The binder covered a patch of helices and loops on a C_GCAxxG_C_C family protein from unclassified Chloroflexota, where phenylalanine and methionine side chains lay among charged and polar ones. Every structure and binding outcome here was predicted by computation, and none came from an experiment.

Target sequence: MSEQASQRSLQLFRSGFFCAESVLLAIAESQGIQSNLIPRIATGFCSGISRNGGMCGAVSGGIMGIGLVAGRNSPSESLEPTFTLAQKLINAFEEQYGSVNCRQLIGCDLATESGQRYFMENNLMKHCLQYAEGATRLAISLIDGRSSG

Starting design, a 63-residue minibinder: GKSIKDMSPEELLEYLRKRAMIPQEAFIELFKENGIEEPTAEDFEELYDKYEEAIEIYKKKKQ

Co-folded model of the target and the binder:
């Protein structure tokens, strides 16, 4: 299941969606969830939060995907199911790839023309595909693992 | 003109370098400039493959 979803995130990325969108949509599909708000709520998180050097869109997409199954719709519900899984995703991703920050992961500033040219010329999108695949796999493993524990 | 399908990897790379955009954003503009308002997944995949080829050629020239 995690392998299938991670491959789907790659297909979505290569079909024109960005990192956070691809990851969120792949997770949603794996869980049988459809909504007119998916993947559009993830768009602003792509490219390190709209080219702002923030959290990697693959990670934020994974957190949103976790939210689809563990999130709350009422302030009377506990935050802990979502917080626990999101923390595990963040920690596992950082351990595996060295950072959760877009600018640190790709080594350039997407807010600038020179940064975007550097990204293109060095094929840094190939790394972003790996991050989407990894974040999707991690998120699904965590989602599936919560039912066994 | 020449269709996107006939565009060489080198022509694609020249286009991308002039735009100073990440590939996925530039692909969307390239489709629009060629009258393709709703590109398919296959359209994107073809451009990604061509881009990968272009980058390989570019890297070999830089050695």
């Amino acid at each position: 299941m995690s392998e299938q979803a991670s491959q789907r995130s790659l297909q979505l990325f290569r079909s024109g969606f960005f990192c956070a969108e691809s990851v969120l949509l792949a997770i949603a599909e794996s869980q049988g969830i459809q909504s007119n708000l998916i993947p559009r709520i993830a768009t602003g998180f792509c490219s390190g939060i709209s080219r702002n050097g923030g959290m990697c869109g693959a990670v934020s997409g994974g957190i949103m995907g976790i939210g689809l199954v563990a999130g709350r719709n009422s302030p009377s519900e506990s935050l802990e199911p979502t917080f626990t899984l999101a923390q595990k995703l963040i920690n596992a991703f950082e351990e595996q790839y060295g950072s959760v920050n877009c600018r640190q992961l790709i080594g350039c500033d997407l807010a600038t023309e020179s940064g975007q040219r550097y990204f293109m010329e060095n094929n840094l999108m190939k790394h972003c595909l790996q991050y989407a695949e990894g974040a999707t796999r991690l998120a699904i493993s965590l989602i599936d693992g919560r039912s066994s524990g | 003109g020449k269709s996107i399908k006939d565009m060489s990897p080198e022509e694609l790379l020249e286009y991308l370098r002039k735009r100073a955009m990440i590939p996925q954003e530039a692909f969307i503009e390239l489709f629009k400039e060629n009258g393709i308002e709703e590109p398919t997944a296959e359209d994107f995949e073809e451009l990604y493959d061509k881009y990968e080829e272009a980058i390989e050629i570019y890297k070999k020239k830089k050695q």

The binder's first helix lay against target R117, M120 and E121. The following loop and second helix met target F18, Q116 and F119, and the third helix ran from target S15 to N123. Each step made one or more swaps in the reference, the best design up to that point, and was compared with it.

## Step 1: Y48H

Binder Y48, in the third helix, rested against target R14 and M125. With histidine there, predicted binding was stronger, and this design became the reference. H48 kept both neighbours and added target F13, while binder E45 gained a backbone hydrogen bond to target R14. The smaller ring may have let the helix settle more snugly.

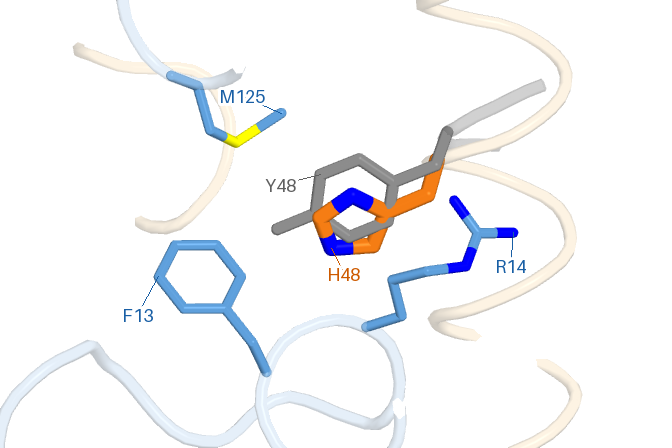
Y48H beside target F13, R14 and M125, with the old side chain gray, the new one orange and target residues blue. Each close-up shows one of several predicted models, with close polar atoms joined by dashes; the text goes by what most predictions agree on, which may be fewer bonds.

## Step 2: A20G

Binder A20, in the loop after the first helix, touched target E113. Glycine left predicted binding essentially unchanged, so the reference stayed. G20 only grazed target E113, Q116 and R117, suggesting that the alanine methyl had contributed little.

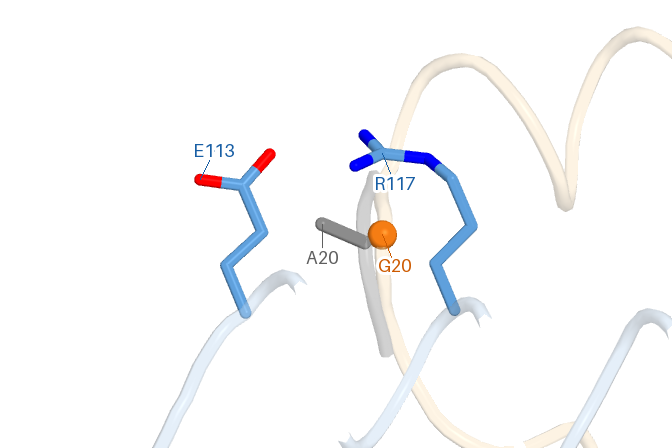
A20G with target E113 and R117.

## Step 3: L16F/E25M

Binder L16 leaned on target M120, while binder E25 lay against target F18 and formed a salt bridge with target R51. The variant was far less likely to bind, by the model, which could not place it reliably. Losing the charge pair or crowding the first helix could each have been responsible.

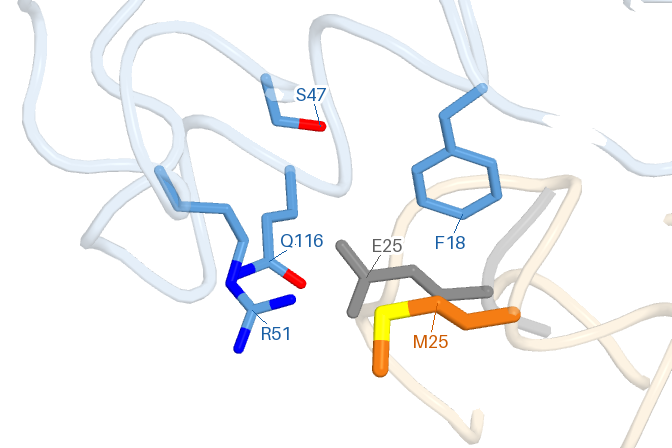
E25M with target F18, S47, R51 and Q116.

## Step 4: I55V

Binder I55, in the third helix, contacted target E121 and N123. Valine gave weaker predicted binding. It reached only N123, and the contacts with target F13 and R14 gained in step 1 disappeared. The shorter side chain perhaps supported this helix less well.

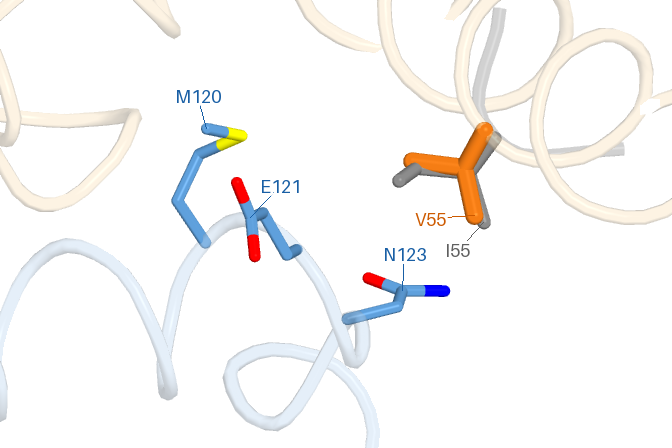
I55V with target M120, E121 and N123.

## Step 5: Y51M

Binder Y51 sat against target M120, N123 and M125, hydrogen bonding to N123 and to the M120 backbone. Predicted binding became much weaker. Methionine merely brushed N123. Tyrosine combines a broad ring with a hydroxyl, and a flexible, nonpolar chain apparently could replace neither.

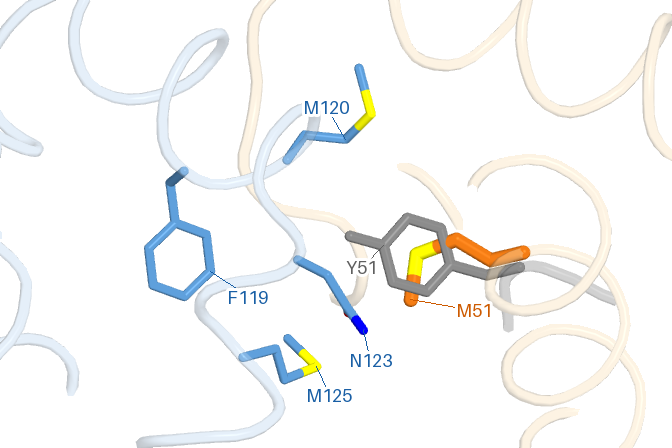
Y51M with target F119, M120, N123 and M125.

## Step 6: I22N/A41E

Binder I22, in the loop, touched target Q116 and F119 and made a backbone hydrogen bond to Q116; binder A41 touched target S15. By the model, this pair was less likely to bind. N22 traded those contacts for target F18, and E41 formed a salt bridge with target R8. The new charge pair may not have repaid the lost hydrophobic contact, though the swaps were not separated.

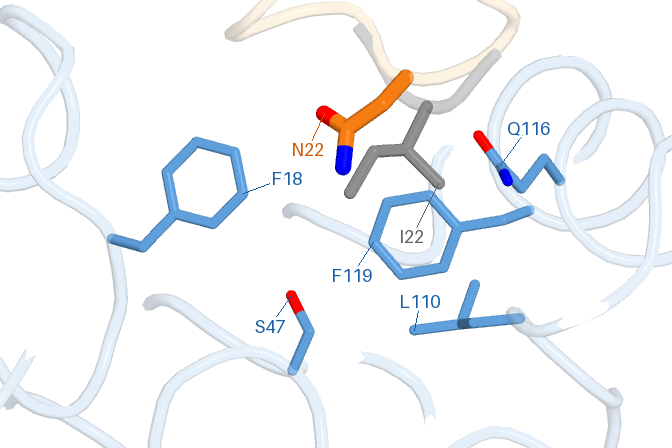
I22N with target F18, Q116 and F119.

## Step 7: Q24E/E45W

Binder Q24, in the second helix, nestled among target F13, F18 and M125. Binder E45 lay along target R14, with a hydrogen bond between their backbones. Predicted binding was far weaker, and no dependable arrangement of the complex emerged. Either a charge among nonpolar neighbours or a bulky ring at a close backbone approach could have been costly.

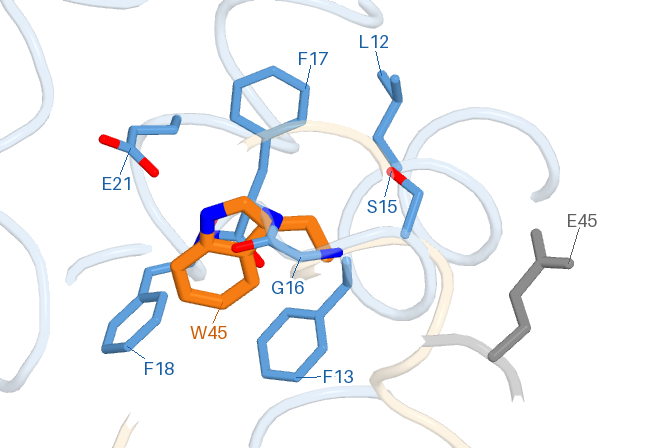
E45W, overlaid on the earlier design's pose, with target F13, S15, G16 and F18.

## Step 8: M21K/H48W/Y51N

Binder M21 skimmed target Q116 and M120. Binder H48 met target F13, R14 and M125, and binder Y51 bonded to target M120 and N123. The model rated this variant much less likely to bind and left its position uncertain. Removing the tyrosine was a plausible cause, given step 5, but tryptophan may also have crowded its site.

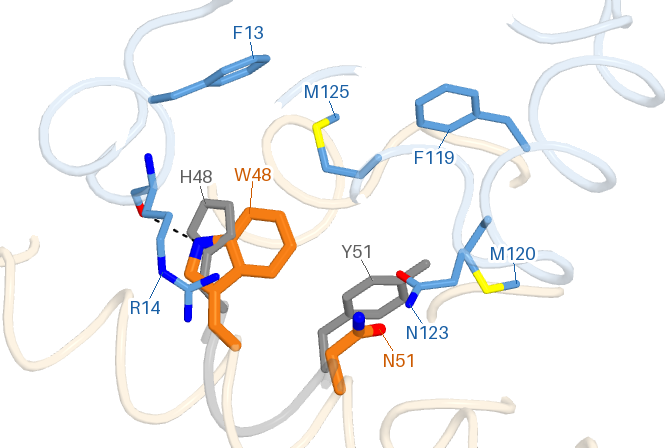
H48W and Y51N with target F13, R14, M120, N123 and M125.

## Step 9: I55R

Arginine replaced binder I55, the neighbour of target E121 and N123. The result was weaker predicted binding. R55 touched N123 and hydrogen bonded to the E121 backbone, but formed no salt bridge, and binder Y51 lost its close fit against target M120. The new bond may have come at the tyrosine's expense.

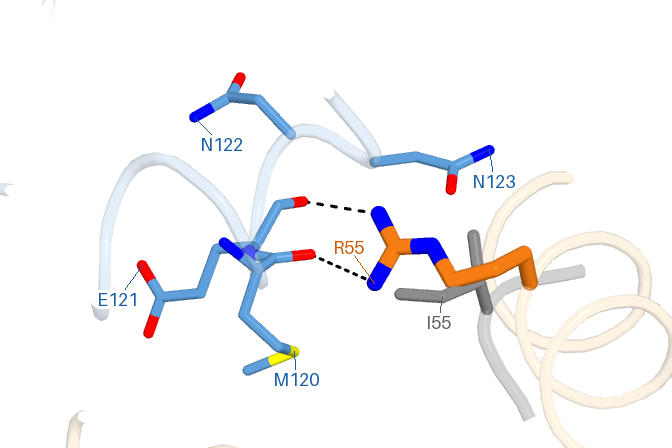
I55R with target M120, E121, N122 and N123.

## Step 10: A20Y/Q24P/K61A

Binder A20 touched target E113, binder Q24 met target F13, F18 and M125, and binder K61 had no lasting partner on the target. Predicted binding fell sharply, with no trustworthy placement of the binder. Proline removes the amide side chain and restricts the backbone, making it a suspect, although the other swaps could have contributed.

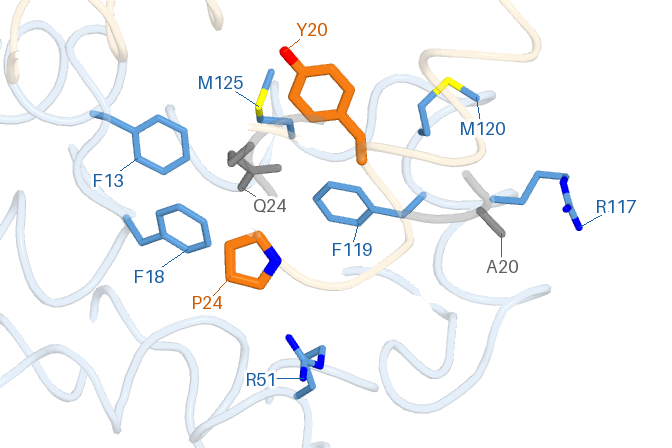
Q24P and A20Y, overlaid on the earlier design's pose, with target F13, F18, R117 and M125.

## Step 11: A20V/E52T

Binder A20 rested on target E113, and binder E52 only just reached target N123. This variant was less likely to bind, by the model. V20 added target R117, T52 made no persistent contact, and binder I22 lost its backbone hydrogen bond to target Q116. A branched residue may have shifted the loop, or the glutamate may have been missed.

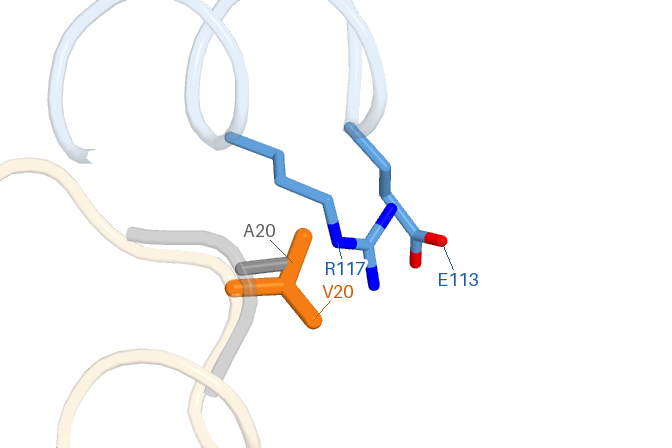
A20V with target E113 and R117.

## Step 12: I4L/I55M

Binder I4, near the start of the chain, was clear of the target, while binder I55 touched target E121 and N123. Together the swaps gave stronger predicted binding, and both entered the reference. L4 remained out of contact and M55 touched only N123, as valine had. The contacts therefore did not explain the gain, and neither swap could be credited alone.

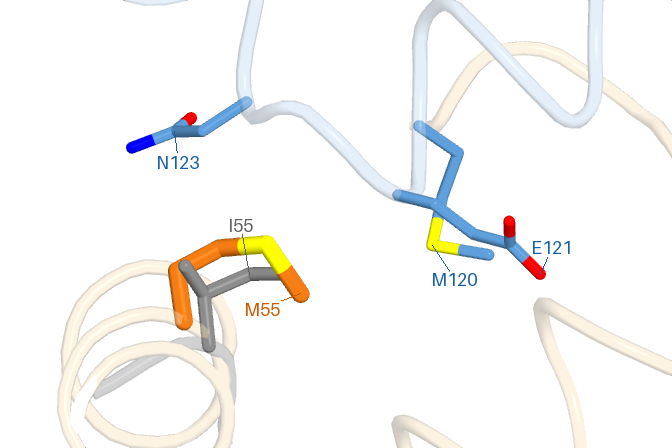
I55M with target M120, E121 and N123.

## Step 13: E45Q/Y51L

Binder E45 lay along target R14, and binder Y51 was wedged against target M120, N123 and M125. Predicted binding weakened. Q45 kept only the backbone bond to R14, while L51 made just a glancing contact with M125. Losing the ring and its hydrogen bonds probably mattered, as in step 5, though E45Q may have played a part.

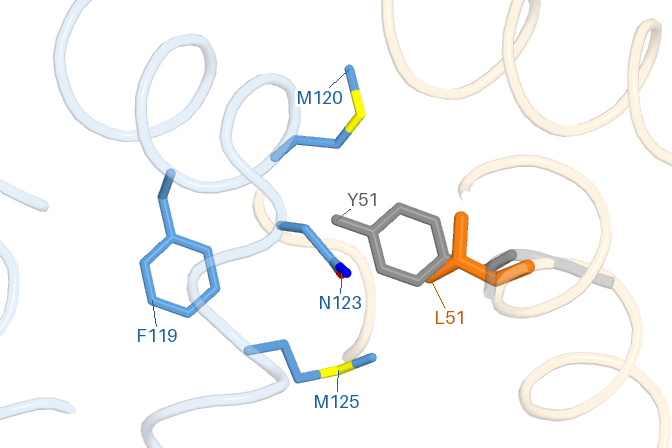
Y51L with target F119, M120, N123 and M125.

## Step 14: Q24L

Binder Q24 lay among target F13, F18 and M125. Leucine made the design far less likely to bind, by the model. L24 touched target G16 and F18 but lost F13 and M125. In the starting design, the glutamine had hydrogen bonded to the backbone of target F13 and F17, so this apparently greasy site may have needed an amide's shape and polarity.

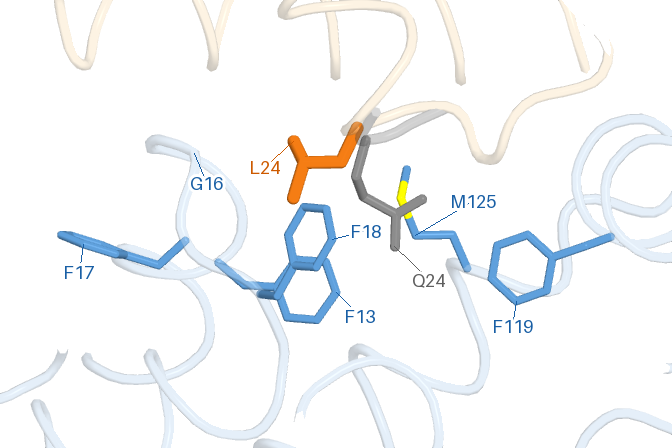
Q24L with target F13, G16, F17, F18 and M125.

## Step 15: K18Y/A20G/Y58N

Binder K18 made no regular target contact, binder A20 touched target E113, and binder Y58 touched target E121. Predicted binding was stronger, and all three swaps joined the reference. Y18 and G20 only brushed the target, and N58 was out of contact. Binder R17 shifted from target M120 to lie against E121, its salt-bridge partner, which may have helped. A20G had been neutral alone, pointing to the other swaps or the combination.

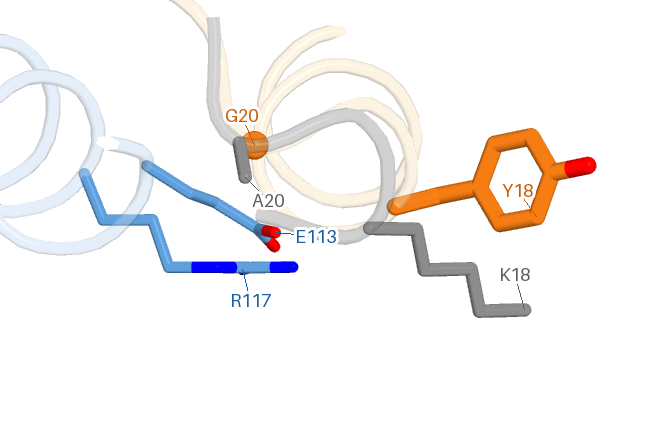
A20G and K18Y with target E113 and R117.

## Step 16: L16I/I22D/F44Y

Binder L16 touched target M120, binder I22 met target Q116 and F119, and binder F44 covered target S15 and G16. Much weaker binding was predicted. I16 and Y44 kept their partners, but D22 retained only the backbone bond to Q116, and binder Y51 loosened against target N123. As in step 6, a polar residue had lost the F119 contact, a likely but unisolated cause.

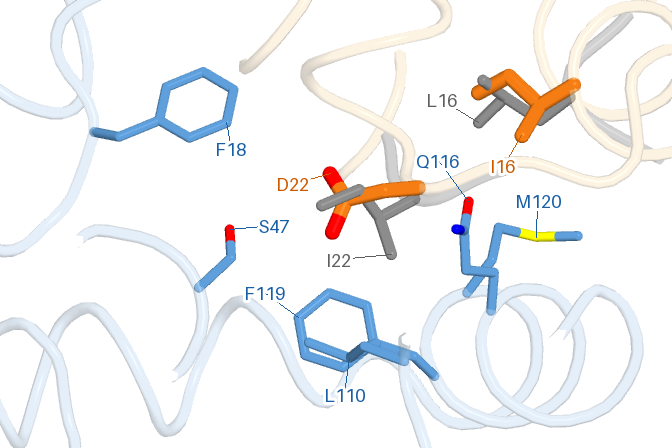
I22D and L16I with target F18, Q116, F119 and M120.

## Step 17: E52R

In the current reference, binder E52 formed a salt bridge with target R14. Reversing its charge left the design far less likely to bind, by the model, and without a reliable bound position. Repulsion between the two arginines probably replaced the attraction.

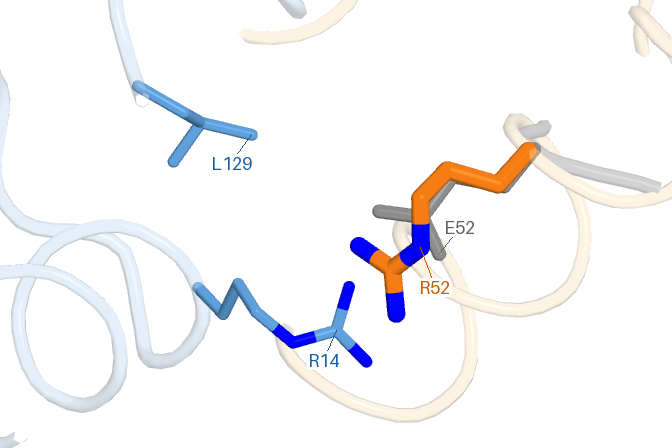
E52R, overlaid on the earlier design's pose, with target R14 and L129.

## Step 18: L13K/R17M/M55F

Binder L13 touched target M120, binder R17 formed a salt bridge with target E121, and binder M55 met target N123. The combination had weaker predicted binding. K13 left the interface, and M17 kept a backbone bond to target R117 and touched M120 and E121, but could not pair charges. F55 spread across target E121, N122 and N123, apparently without offsetting those losses.

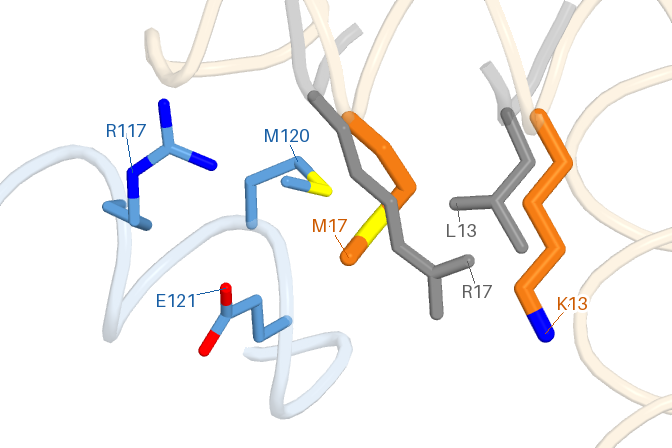
R17M and L13K with target R117, M120 and E121.

## What the predictions favored

The best design was the reference from step 15, carrying I4L/K18Y/A20G/Y48H/I55M/Y58N. Its predicted binding was far stronger than the start's, and its interface was modelled with confidence.

Final design: GKSLKDMSPEELLEYLRYRGMIPQEAFIELFKENGIEEPTAEDFEELHDKYEEAMEINKKKKQ

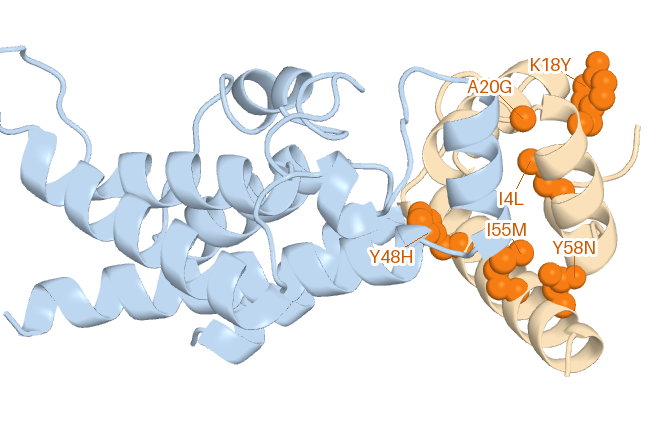
The final complex, with the target pale blue, the binder pale orange and side chains that differ from the start as orange spheres.

Single swaps gave the clearest guidance. The predictions favored tyrosine at binder position 51, bonded to the backbone of target M120, and glutamine at 24, beside target F13, F18 and M125. They preferred histidine to tyrosine at 48, and favored an acid at 52, which joined binder D49 in pairing with target R14.

Combined swaps suggested, less firmly, keeping hydrophobic binder residues at 13 and 16 against target M120 and at 22 against target F119. They also supported the salt bridges from binder R17 to target E121 and from binder E25 to target R51. Small residues suited binder position 20, and methionine at 55 did well alongside I4L.

The changes to avoid in the binder, by these predictions, were a nonpolar chain in place of Y51 or Q24, a positive charge at 52, valine or arginine at 55, and probably a polar residue at 22.